Biochemist: A tryptophan sits amid the helices of this site, with a tyrosine close by. The target is an ImmA/IrrE family metallo-endopeptidase from Rothia nasimurium, possibly just one domain of it.

Target sequence: MRDNRDPWAEAERRGVKIIEVPRRALKNRDGITHGNTIYIAADLTGRELISVLWHELGHHARGDSCFPRALTPRIEAACDLYAAQALINEQELLRLASIYPDNPARIAYELGVADWVLDAWARAYPLVAIEEYAAA

Starting minibinder: MSARYLLRAARRILRRAARRIRRRRFGPGTSFLFRFAAAVARVALRRVAGDPEVRARIRESLVELYDLYRRRRRRRRRRRRRRRR

Co-folded model of the target and the binder:
Amino acid sequence: MRDNRDPWAEAERRGVKIIEVPRRALKNRDGITHGNTIYIAADLTGRELISVLWHELGHHARGDSCFPRALTPRIEAACDLYAAQALINEQELLRLASIYPDNPARIAYELGVADWVLDAWARAYPLVAIEEYAAA
Amino acid sequence: MSARYLLRAARRILRRAARRIRRRRFGPGTSFLFRFAAAVARVALRRVAGDPEVRARIRESLVELYDLYRRRRRRRRRRRRRRRR
Repeated sequence: MRDNRDPWAEAERRGVKIIEVPRRALKNRDGITHGNTIYIAADLTGRELISVLWHELGHHARGDSCFPRALTPRIEAACDLYAAQALINEQELLRLASIYPDNPARIAYELGVADWVLDAWARAYPLVAIEEYAAA
Repeated sequence: MSARYLLRAARRILRRAARRIRRRRFGPGTSFLFRFAAAVARVALRRVAGDPEVRARIRESLVELYDLYRRRRRRRRRRRRRRRR
């Protein structure tokens, strides 16, 4: 069960308001976080909506500025990883990988996450760590 | 989840990634597939910490994938420079 991964419940627990707005009002961004309010594009649905909400909850947890120039690639990657940590159950991921070993898009779909969330999860295991396996 | 199951899962994804890397044009999808397969194998390695034979077999497959990926990436960069004109 994964109800503990409900972003609306988490927002409520933190006192964070979620407001759906037209995408044009967000300058074509999926979402922004300003103080204790998350604005999200109204045309987001399904696993993309859930993923973007968790990304924005990452910005809230970090206290990030909503100004675009303050949101560096490093900060964005941290919030993508925040979403991955919230949404991806590694035991279920291993099960799905045994079923769909060369279809990561299908795995992301079955996990109920956006493709970029699964990509962020994978990036948390950098190439430099391969040396520790080879040295053993 | 048993060590045998984890071994099968890790080896399947690593072997499928290797086959795709050997045959397909190198691109963003190839890079993602490599990272994804490597990450899954590392998770499997953590879960079989008490089984050195299974760990060794997963490790061998992972190293082979890394070597293949590095060779393909180097070859791809050389091909792009030659075709650039």

How do they meet?

Structural biologist: Binder helix 2 lies across that pair, the target's W121 and Y125. Helix 1 runs past the target's P101 and D102, and helix 3 reaches its I130 and Y133. Every structure and outcome here is a computer prediction, with nothing measured.

Biochemist: The first step swaps two binder residues, Y5D in helix 1 and R46M in helix 2. What happens?

Structural biologist: The pair is predicted to be tolerated, with no real gain, so the baseline stays. Position 5 loses its hydrogen bond to the target's S98, and position 46 trades a salt bridge with E90 for a brush against Y125. Neither polar link seems essential.

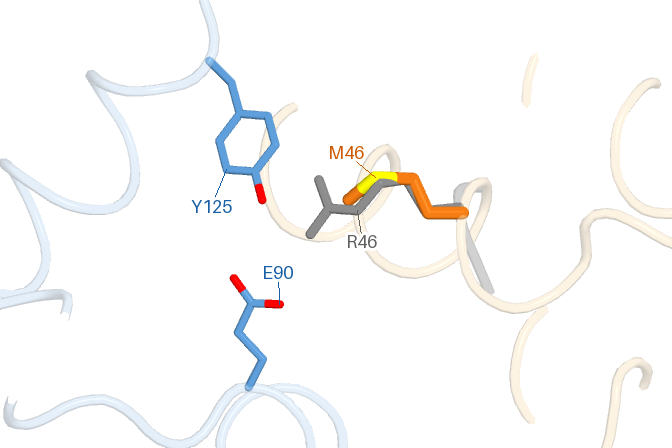
R46M near target E90 and Y125, with the old side chain gray, the new one orange and target residues blue. Dashes in these pictures mark polar contacts in a single prediction; some don't hold up in repeat predictions, and the text doesn't count them.

Biochemist: And V40A with R46F, both in helix 2?

Structural biologist: That scores below the baseline. V40 rests on the target's A97 and W121, and R46 pairs with E90, but the variant has no reliable pose. Alanine may leave a hollow, though I cannot separate the two swaps.

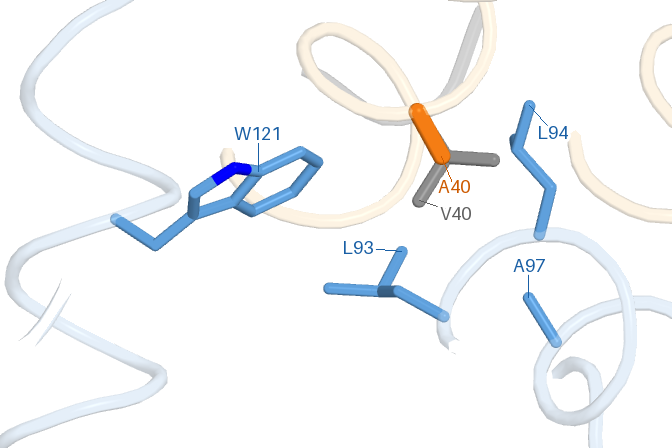
V40A beside target L93, L94, A97 and W121.

Biochemist: What about V43P, in the same helix?

Structural biologist: It is predicted to be severely damaging. V43 nestles among the target's E90, L94, W121 and Y125, while the proline version cannot be placed with confidence. Proline lacks a backbone NH and probably distorts this central helix.

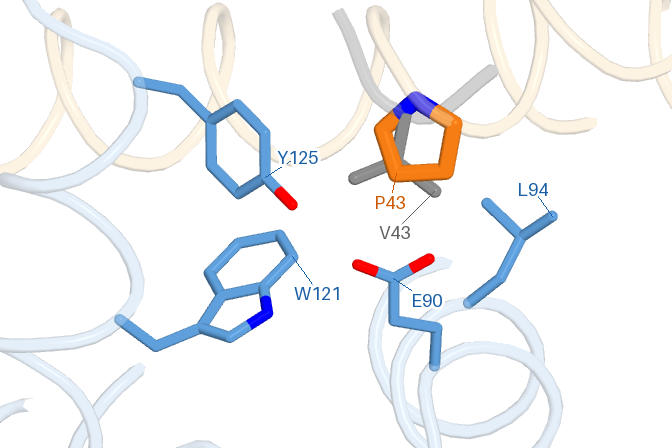
V43P among target E90, L94, W121 and Y125.

Biochemist: How does R12K do in helix 1?

Structural biologist: It ranks about level and is not kept. Lysine still leans on the target's P101 but drops arginine's hydrogen bond to the S98 backbone, suggesting that bond adds little.

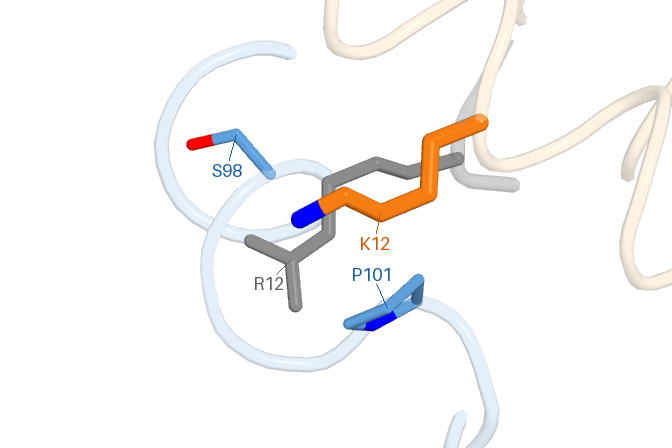
R12K next to target S98 and P101.

Biochemist: R70E reverses a charge in helix 3. What follows?

Structural biologist: The predicted effect is neutral, and the baseline holds. Neither side chain keeps in contact with the target, which may be why the charge hardly matters.

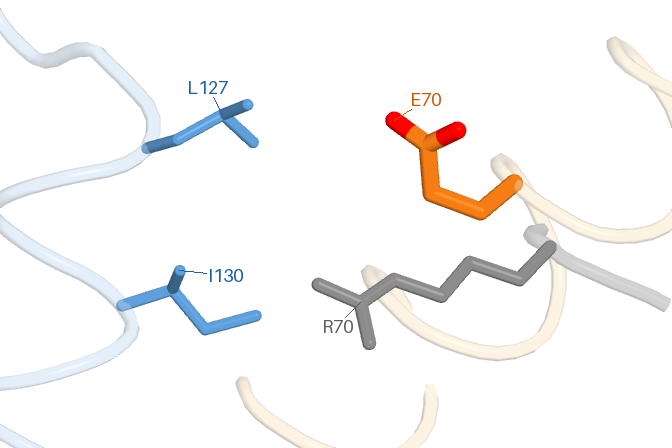
R70E with target L127 and I130.

Biochemist: And R42Q, in helix 2?

Structural biologist: It is predicted to stabilize the complex greatly, and becomes the baseline. Arginine lies against the target's Y125 and Y133 and forms a salt bridge with E132. Glutamine gives up the bridge and settles against Y125 and I130. A shorter, neutral side chain plausibly suits these hydrophobic neighbors better.

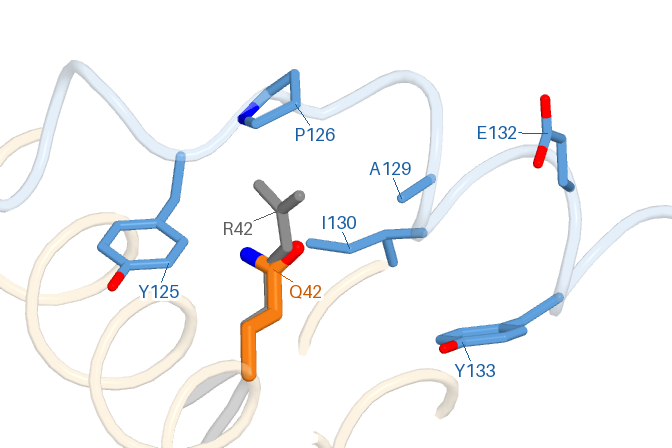
R42Q among target Y125, I130, E132 and Y133.

Biochemist: What does R20H do in helix 1?

Structural biologist: It ranks worse and is dropped. Arginine hydrogen-bonds to the backbone of the target's D102, whereas histidine makes no lasting contact. That loss alone need not explain the result.

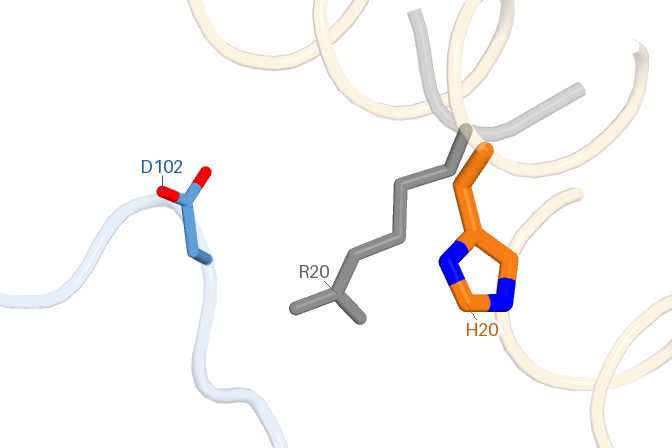
R20H near target D102.

Biochemist: And F34L, in helix 2?

Structural biologist: The predicted effect is negative, so F34 stays. Its ring rests on the target's L127, which leucine only grazes. Being hydrophobic is apparently insufficient without the reach.

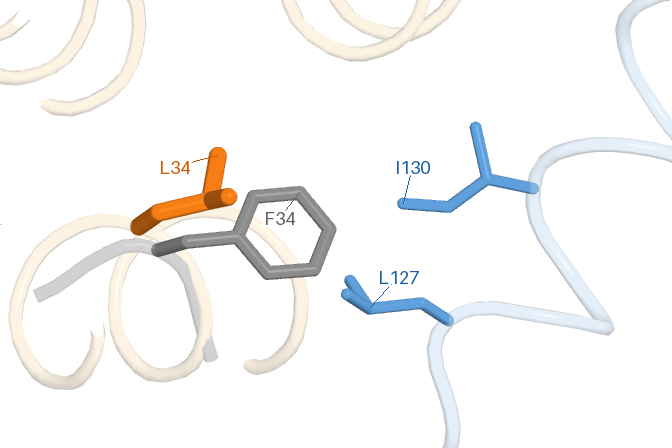
F34L beside target L127 and I130.

Biochemist: How about R73P, in helix 3?

Structural biologist: It scores below the baseline. Neither residue engages the target, but binder L62 loses its contact with the target's I130, and binder Y66 its hydrogen bond to E131. Proline may disturb the helix that positions them.

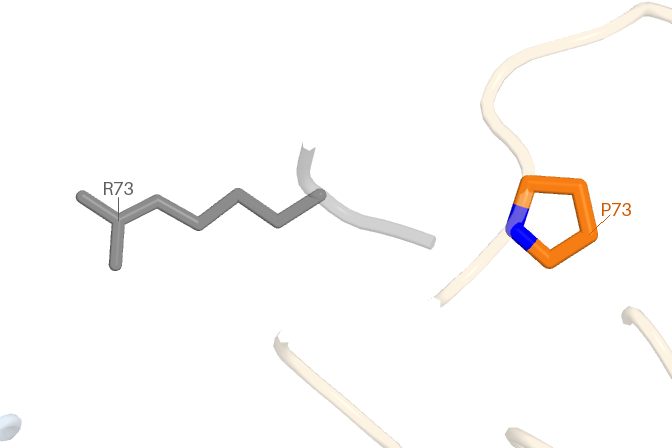
R73P, with the old binder laid onto the new pose and no target residue close enough to draw.

Biochemist: I13V trims one carbon in helix 1. Does that register?

Structural biologist: It is predicted to be advantageous and is carried forward. Isoleucine touches the target's P101, while valine touches both P101 and A97. The smaller branched side chain may let the helix sit more snugly.

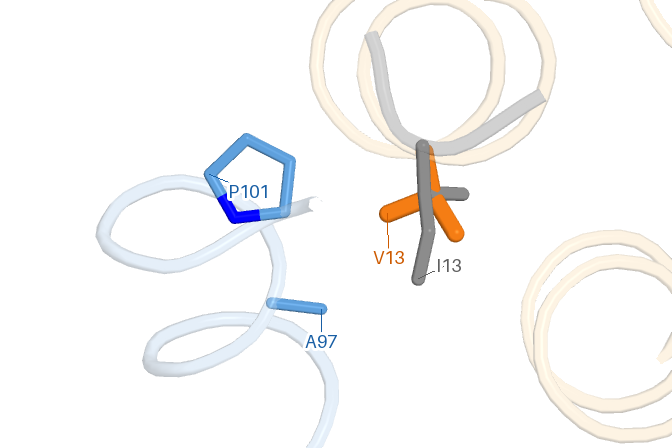
I13V against target A97 and P101.

Biochemist: Back at position 20, what about R20F?

Structural biologist: It is predicted to be tolerated, without displacing the baseline. Like histidine, phenylalanine loses the bond to the target's D102 backbone and finds no stable partner. The contacts do not explain why the two rings fare differently.

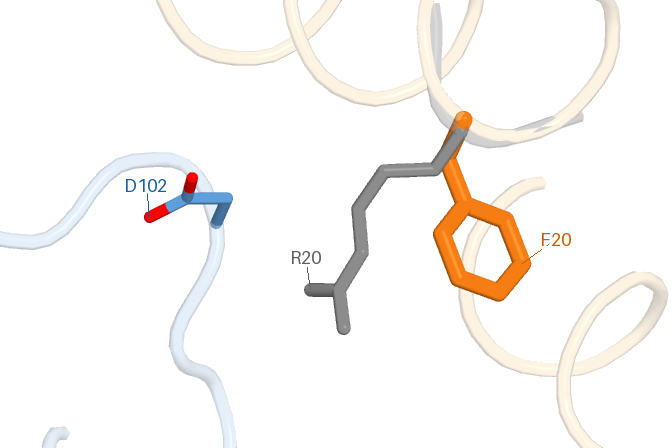
R20F near target D102.

Biochemist: And R16K, one helical turn away?

Structural biologist: It scores about the same, so arginine stays. Lysine still lies against the target's P101 and D102, though without the salt bridge to D102. Covering that loop may matter more than pairing charges.

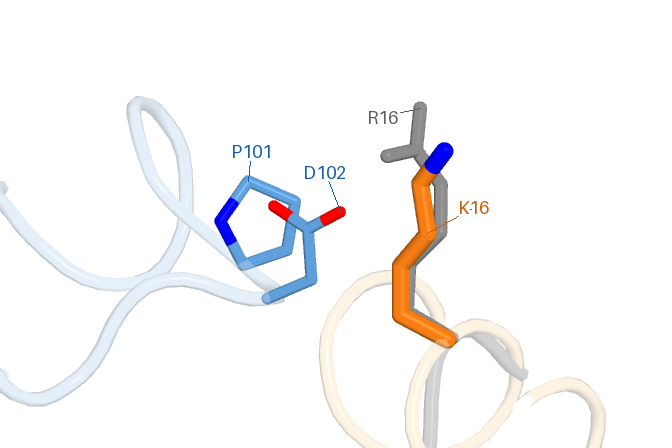
R16K beside target P101 and D102.

Biochemist: What comes of L45Y in helix 2?

Structural biologist: The predicted effect is negligible, and the baseline is unchanged. Both side chains rest on the target's Y133, so a second aromatic ring seems to offer nothing extra.

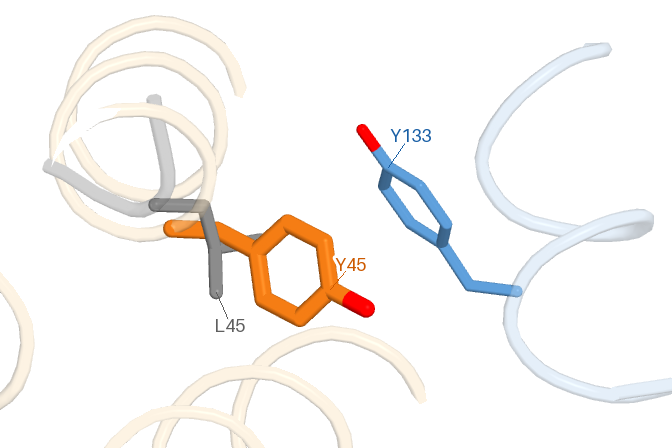
L45Y against target Y133.

Biochemist: V13A shortens position 13 again. How does it fare?

Structural biologist: It ranks far worse, and valine stays. Alanine keeps the target's P101 but loses A97. A lone methyl group probably underfills the space that valine fits.

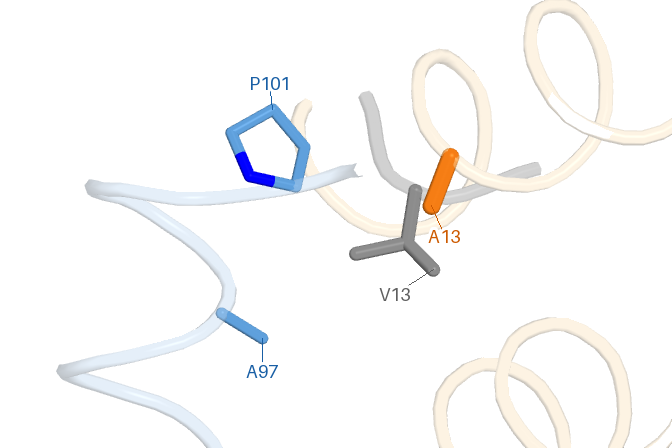
V13A near target A97 and P101.

Biochemist: What about R12L with R20Q, both in helix 1?

Structural biologist: Together they score above the baseline and replace it. L12 keeps the contact with the target's P101, without the S98 backbone bond. Q20 lies against D102 and hydrogen-bonds to it, where arginine bonded to its backbone. Helix 2 contacts shift too: binder F32 gains the target's D115 and L118, while binder F36 loses L118 and W121. Leucine on a proline ring and an amide beside an aspartate both make chemical sense, but neither swap can take sole credit.

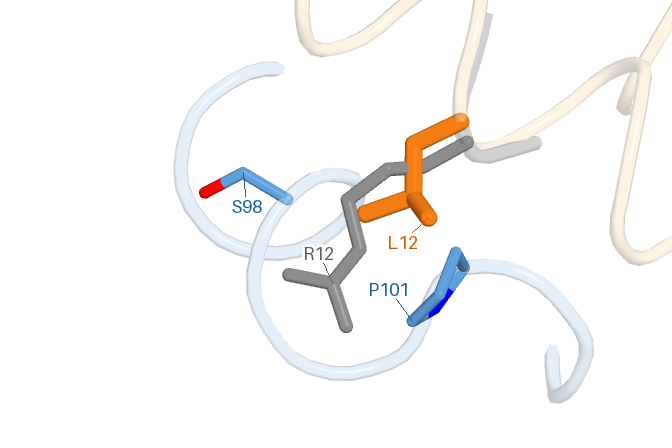
R12L next to target S98 and P101.

Biochemist: And the neighboring swaps L12F and V13Y?

Structural biologist: They are predicted to destabilize the complex badly and are discarded. L12 and V13 cover the target's P101, with V13 also on A97, but the variant yields no trustworthy pose. The rings may crowd that loop, and either could be responsible.

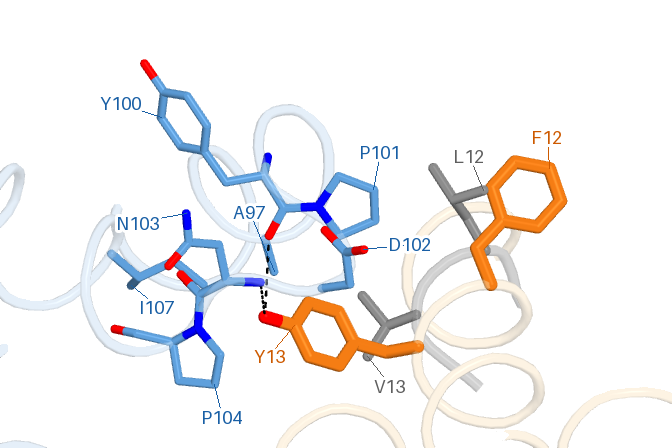
L12F and V13Y near target A97, Y100, P101, D102 and P104.

Biochemist: How does L62A do in helix 3?

Structural biologist: It is predicted to be damaging, so leucine remains. L62 spans the target's I130 and Y133, whereas alanine scarcely reaches I130. The lost hydrophobic packing is the likely cost.

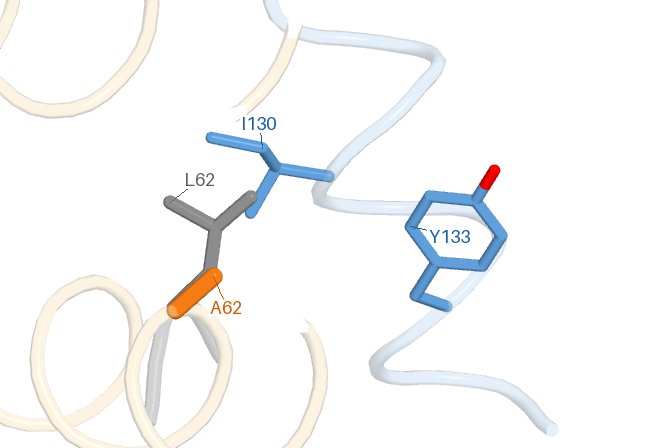
L62A beside target I130 and Y133.

Biochemist: And Q42E, in helix 2?

Structural biologist: It ranks far below the baseline. By now Q42 both rests on the target's Y125 and hydrogen-bonds to its backbone. Glutamate keeps the packing but loses the bond. It has no side-chain donor and brings a negative charge near the target's E132. Since arginine also trails glutamine, I infer that this spot prefers a neutral amide.

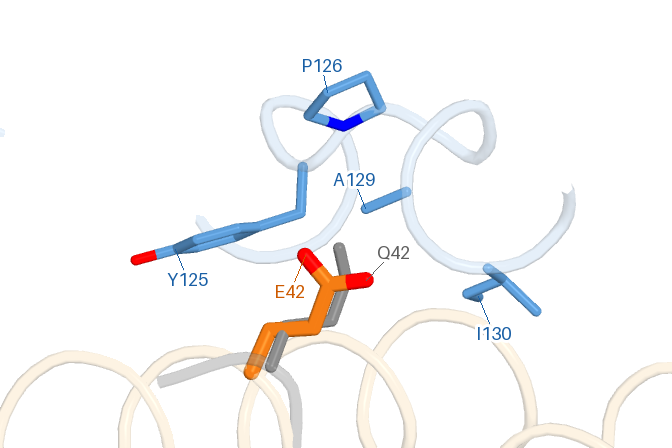
Q42E among target Y125, P126, A129 and I130.

Biochemist: So which design comes out best overall?

Structural biologist: The one carrying R42Q, I13V, R12L and R20Q. It ranks far better than the start, with a confidently predicted interface.

Final sequence: MSARYLLRAARLVLRRAARQIRRRRFGPGTSFLFRFAAAVAQVALRRVAGDPEVRARIRESLVELYDLYRRRRRRRRRRRRRRRR

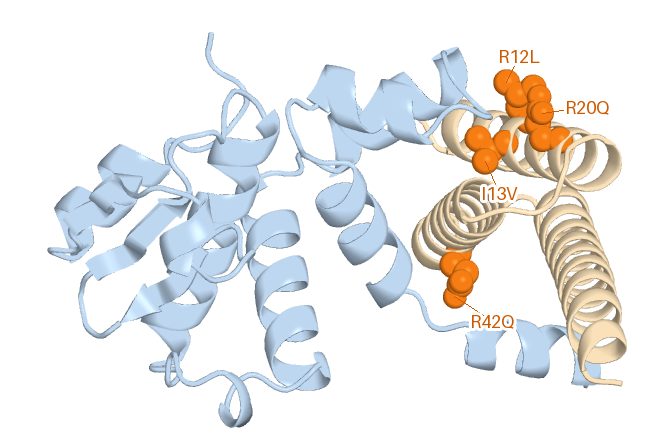
The whole final complex, with the target pale blue, the binder pale orange and side chains that differ from the start as orange spheres.

Biochemist: What does this target want from a binder?

Structural biologist: The predictions favor an unbroken helix 2, with compact hydrophobic residues, A39, V40 and V43, over the target's W121. They favor glutamine at binder position 42 beside the target's Y125, and phenylalanine at 34 to reach L127. Binder F32 and F36 cover the patch around the target's P104, though no swap tests them.

In helix 1, they favor valine at 13 against the target's A97 and P101 and, as a pair, leucine at 12 and glutamine at 20. In helix 3, leucine at 62 suits the target's I130 and Y133. Binder positions 16, 45 and 70 look more forgiving.

They disfavor prolines in these helices, a charge at 42, histidine at 20, alanine at 13 or 62, and aromatic rings at 12 and 13 together. Overall, close-fitting side chains appear to count for more than salt bridges.